A phenylalanine on a loop of bacterial acylphosphatase is the landmark of this binding site. The starting design, a 75-residue minibinder, surrounds that ring with side chains from a helix and a sheet, and extends across the target's neighboring strands. All structures and binding effects described here are computed, not measured.

Target sequence: MKRAEIIVNGLVQGVGFRYYVLRHAQKLGLKGYVKNLFSGEVLTVVEGEEYKIEELFNLIKIGPPMSDVKNAFIKWFEPKNEFTKFEIRY

Starting design: NEEEEFIKILKKWIKKMKKDKGMKVIYEAKNEEEAKRMHKVGKKYLKEKGLFKDYWVFARESKSGKWEILLVDDN

The two are predicted to dock like this:
Amino acid sequence: MKRAEIIVNGLVQGVGFRYYVLRHAQKLGLKGYVKNLFSGEVLTVVEGEEYKIEELFNLIKIGPPMSDVKNAFIKWFEPKNEFTKFEIRY
Amino acid sequence: NEEEEFIKILKKWIKKMKKDKGMKVIYEAKNEEEAKRMHKVGKKYLKEKGLFKDYWVFARESKSGKWEILLVDDN
């Protein structure tokens, strides 16, 4: 069990990014949320097995077809076990 | 003024983060309007100093209804 926060910038809003993350996180069995920030980034907060979080991060760096991820960053934390599902937050 | 104070804080964090890379909360804004203003100031500073490739700033709402400005060093 690990926890991570993933932040991306670039052309990442208005291109289906949050739905892309949701779909992949659910398939990987990860819990947490993905959210658009007013400053233009997409934030993902996720808990699960480290290997699966790393796979999600690699998918996030690619992004959906209409996106252009310029920078991506991951920060690791101690798990809080605070999520029961993966969802889009507003 | 508050924008000058924010730039001083941002400068301190950039210097510090050369030794300790990551993502750090550097400023707490009282509301969304201040967060947008400080984010714009931070972004402009990074662009003017040619630091935009190495650093970026973003803002998010905290649980308390306040706003955080975060500085990221991805190198």

Each mutant is made from the running best, initially the starting design, and compared with it. Mutated positions always belong to the binder.

## Mutant 1: W56F

W56, on the binder's second strand, rests against target N9 and N71. With phenylalanine here, computed binding goes down. The mutant cannot be placed reliably on the target, but the smaller ring may cover these asparagines less well.

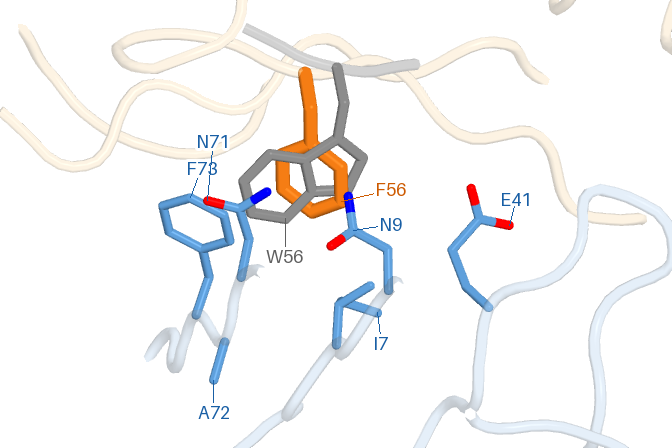
W56F near target N9 and N71, with the old side chain gray, the new one orange and target residues blue. These views use one predicted model apiece and draw its polar contacts as dashes; some don't hold up in repeat predictions, and the text doesn't count them.

## Mutant 2: F58M

On the same strand, F58 lies against target I7, L37 and E41. The methionine mutant is a poorer predicted binder. Its binding geometry is uncertain; a flexible chain may fill this largely hydrophobic patch less well than a rigid ring.

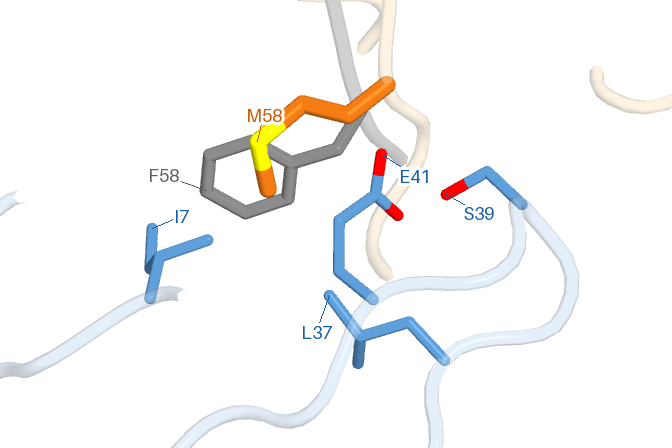
F58M beside target I7, L37 and E41.

## Mutant 3: W56L+R60T

This pair replaces the tryptophan touching target N9 and N71 and the arginine that forms a salt bridge with target E5. Together, the mutations are predicted to diminish binding. No dependable complex emerges, and the loss could reflect the missing ring, the missing charge or both.

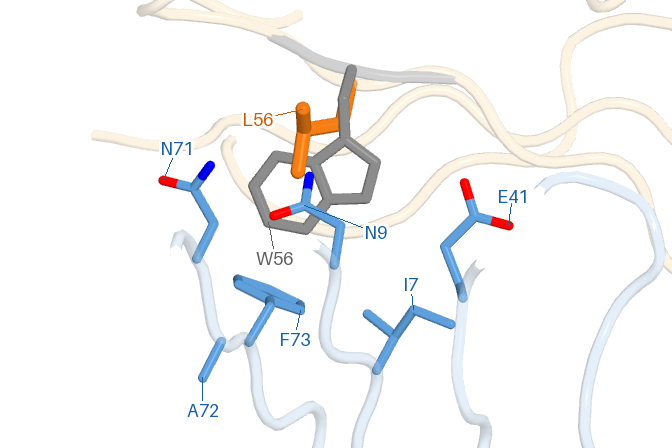
W56L, overlaid on the earlier design's pose, near target N9 and N71.

## Mutant 4: A59I+V72S

A59 touches target F38 and makes a backbone hydrogen bond to target S39, while V72, on the third strand, meets target F73. The double mutant is expected to be a weaker binder. Its placement is unresolved, so crowding at 59 and lost hydrophobic contact at 72 are only possibilities.

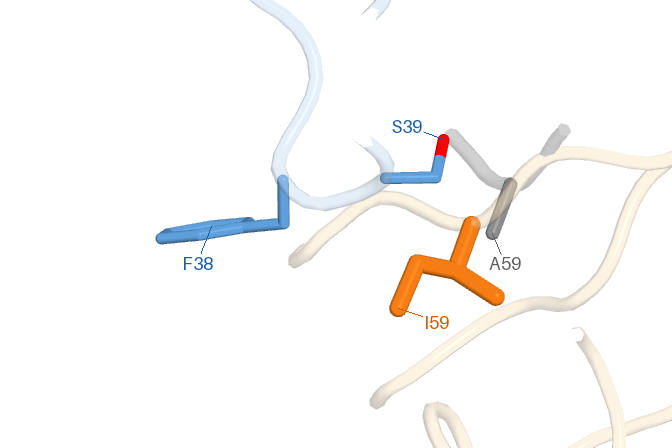
A59I beside target F38 and S39.

## Mutant 5: A59V

Here the alanine against target F38 and S39 changes alone. Computed binding falls, again without a trustworthy model of the complex. A branched side chain may be too bulky this close to the target loop.

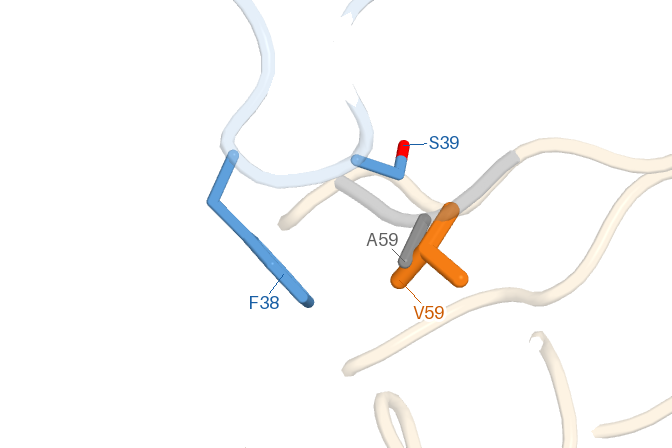
A59V beside target F38 and S39.

## Mutant 6: K36Y

K36, on the second helix, leans on target F38. Tyrosine makes the design a poorer predicted binder. Its contacts cannot be assigned with confidence, though a stiff ring may adapt to F38 less readily than lysine's flexible chain.

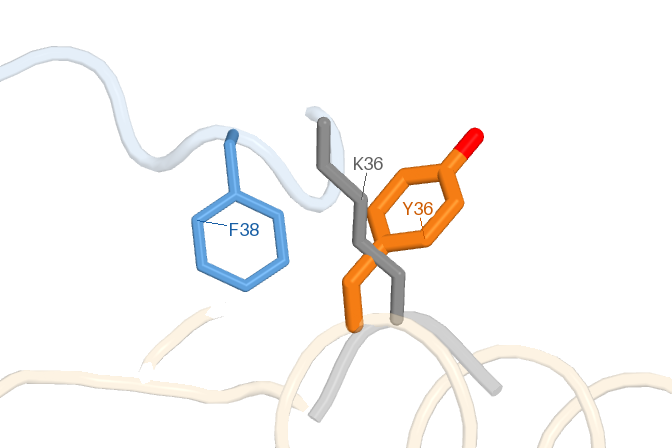
K36Y next to target F38.

## Mutant 7: K63D

K63 sits in a binder loop and has no lasting contact with the target. Reversing its charge is predicted to boost binding, and K63D joins the running best. The aspartate forms a salt bridge with target R3, which plausibly outweighs repulsion from nearby target E82.

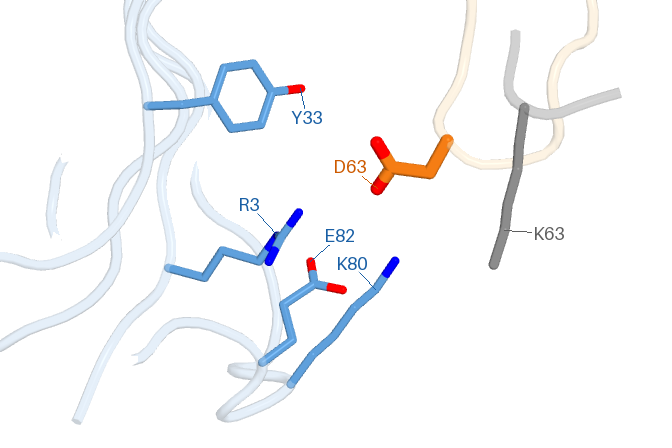
K63D among target R3, Y33 and E82.

## Mutant 8: F58Q

Glutamine replaces the ring that covers target I7, L37 and E41. Computed binding drops sharply. No reliable arrangement is found, but a polar amide is probably a poor partner for isoleucine and leucine. That would fit the smaller loss with methionine, which remains hydrophobic.

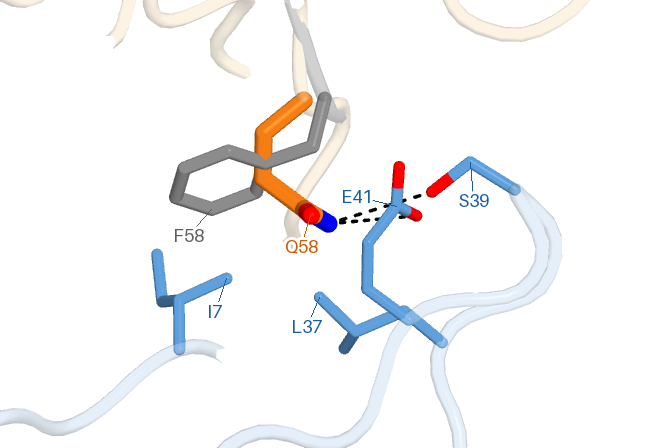
F58Q beside target I7, L37 and E41.

## Mutant 9: W56F

In the running best, which now carries D63, W56 touches target I7 as well as N9 and N71. Phenylalanine again gives a poorer predicted binder. It reaches the same residues, suggesting that the breadth of tryptophan's ring system is what matters.

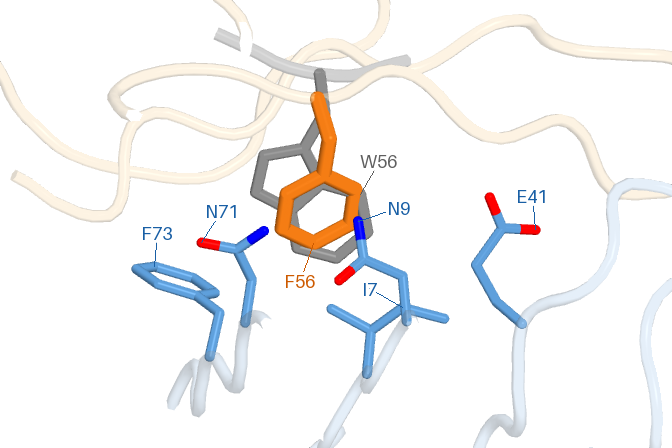
W56F near target I7, N9 and N71.

## Mutant 10: D73S

D73, on the third strand, makes no consistent contact with the target. The serine mutant is expected to be a stronger binder and becomes the running best. Serine only grazes target F73, so the contacts do not explain the gain.

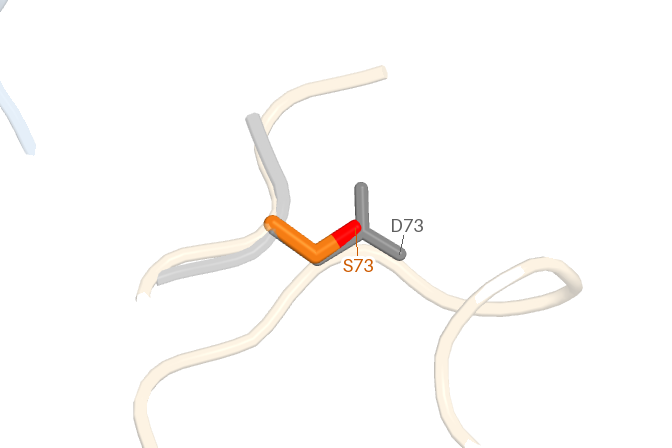
D73S, with no target residue near enough to draw.

## Mutant 11: A59G

This mutation removes the methyl group with which A59 touches target F38. Computed binding goes up, and glycine is carried forward. The backbone hydrogen bond to target S39, seen in the starting design, returns, although binder D63 loses its salt bridge to target R3. Having no side chain may let the strand settle closer to the target loop.

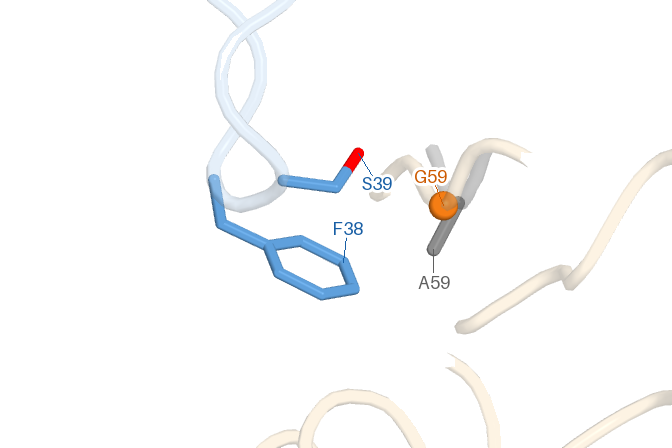
A59G beside target F38 and S39.

## Mutant 12: K36R+D74I

K36 lies against target F38, and D74, in a binder loop, against target F73. The double mutant is a better predicted binder, so both mutations are kept. Arginine maintains the F38 contact, while isoleucine just brushes target N71. Arginine's flat end may suit the aromatic ring, or shedding an acid may help; neither mutation can be credited alone.

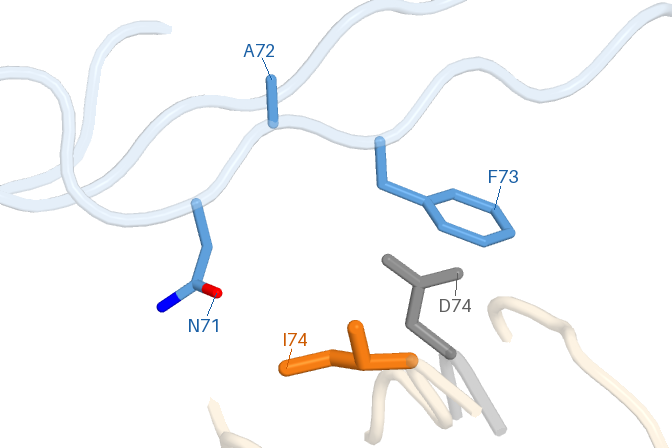
D74I near target N71, A72 and F73.

## Mutant 13: D63A

D63 now rests on target Y33 and hydrogen bonds to it, still close to target E82. Trimming it to alanine is predicted to diminish binding. Like the original lysine, alanine holds no stable contact, which suggests that aspartate's polar interactions are useful even without the salt bridge.

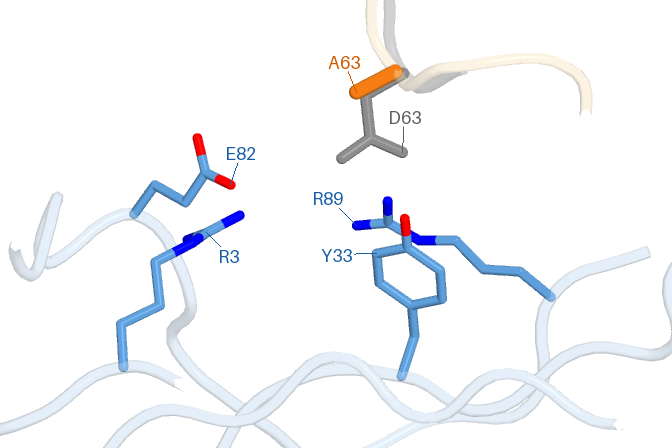
D63A among target R3, Y33 and E82.

## Mutant 14: W67F

From the third strand, W67 presses against target F38. The phenylalanine mutant is expected to be a weaker binder. Its smaller ring hardly reaches F38. Binder E32 gains a contact with F38 and binder R36 hydrogen bonds to that residue's backbone, but these apparently do not compensate.

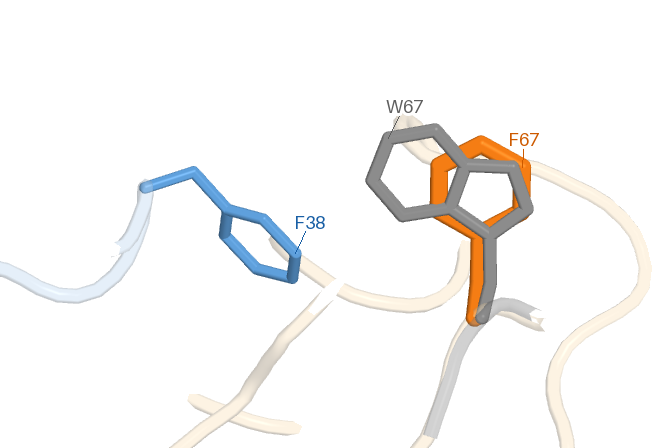
W67F next to target F38.

## Mutant 15: G59A

G59, whose backbone hydrogen bonds to target S39, reverts to alanine. Computed binding goes down. The contact with target F38 and the salt bridge between binder D63 and target R3 reappear, but the hydrogen bond is lost. Together with the valine result, this suggests that close backbone approach is worth more here than side-chain packing.

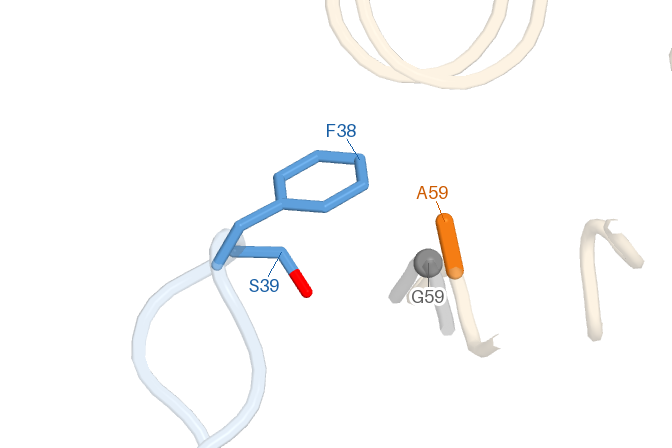
G59A beside target F38 and S39.

## Mutant 16: R36Y

Tyrosine replaces the arginine lying along target F38. The result is a poorer predicted binder. Tyrosine also touches F38, so contacts alone give no explanation. Since it loses to both lysine and arginine, the position may prefer a flexible, positively charged chain.

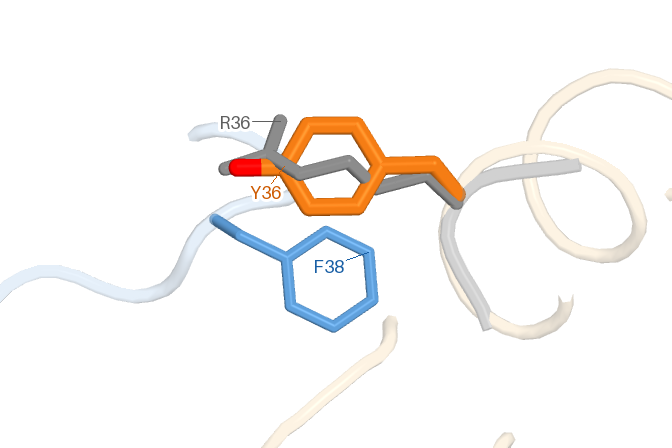
R36Y next to target F38.

## Mutant 17: M23E

M23, on the first strand, nestles against target F73 and K75 and makes a backbone hydrogen bond to K75. With glutamate, the design is expected to be a far weaker binder. The hydrogen bond and F73 contact survive, but packing against K75 disappears and the new charge lies near target E5. Repulsion and lost hydrophobic surface probably outweigh any relief from binder K24 no longer sitting near target K75.

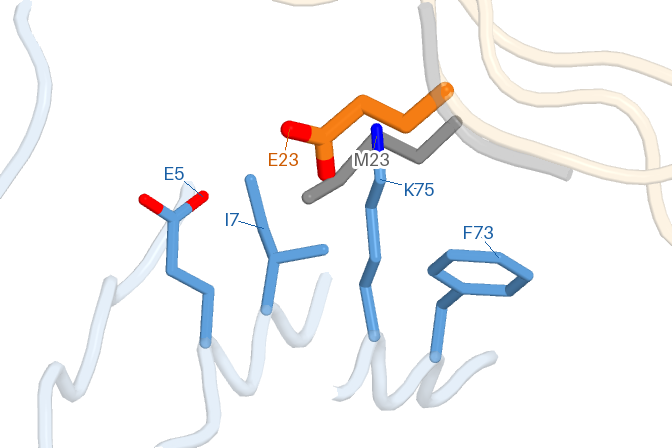
M23E among target E5, F73 and K75.

## What the target wants

The best design overall is mutant 12, which carries K36R+A59G+K63D+D73S+D74I and is a far better predicted binder than the start.

Final design: NEEEEFIKILKKWIKKMKKDKGMKVIYEAKNEEEARRMHKVGKKYLKEKGLFKDYWVFGRESDSGKWEILLVSIN

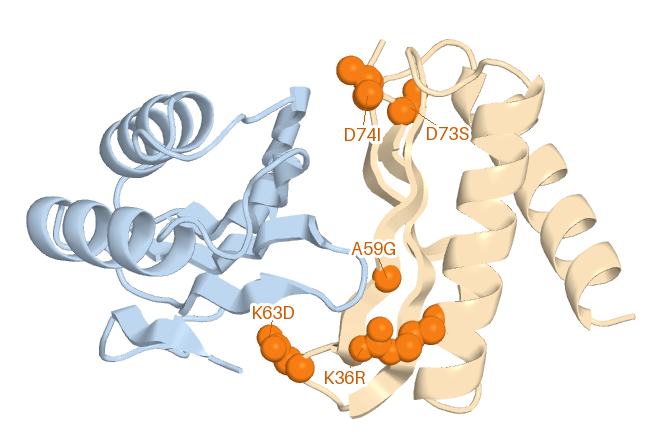
The final complex, with the target pale blue, the binder pale orange and side chains that differ from the start as orange spheres.

Across the target's strands, the predictions favor large hydrophobic side chains: binder F58 on target I7 and L37, W56 on I7, N9 and N71, and M23 on F73 and K75. Glutamine at 58 and glutamate at 23 cause the largest computed losses, and even conservative swaps at 56 and 58 are unfavorable. Binder R60 pairs with target E5 and binder V72 touches target F73, though neither is tested alone.

Around target F38 and S39, the predictions favor tryptophan at binder position 67, a long basic side chain at 36, and glycine at 59, where the backbone hydrogen bonds to S39. Near target R3 and Y33, they prefer aspartate at binder position 63. Serine at 73 also helps, for unclear reasons.

For the best predicted binding, avoid polar groups at 23 and 58, smaller rings at 56 and 67, tyrosine at 36 and added bulk at 59.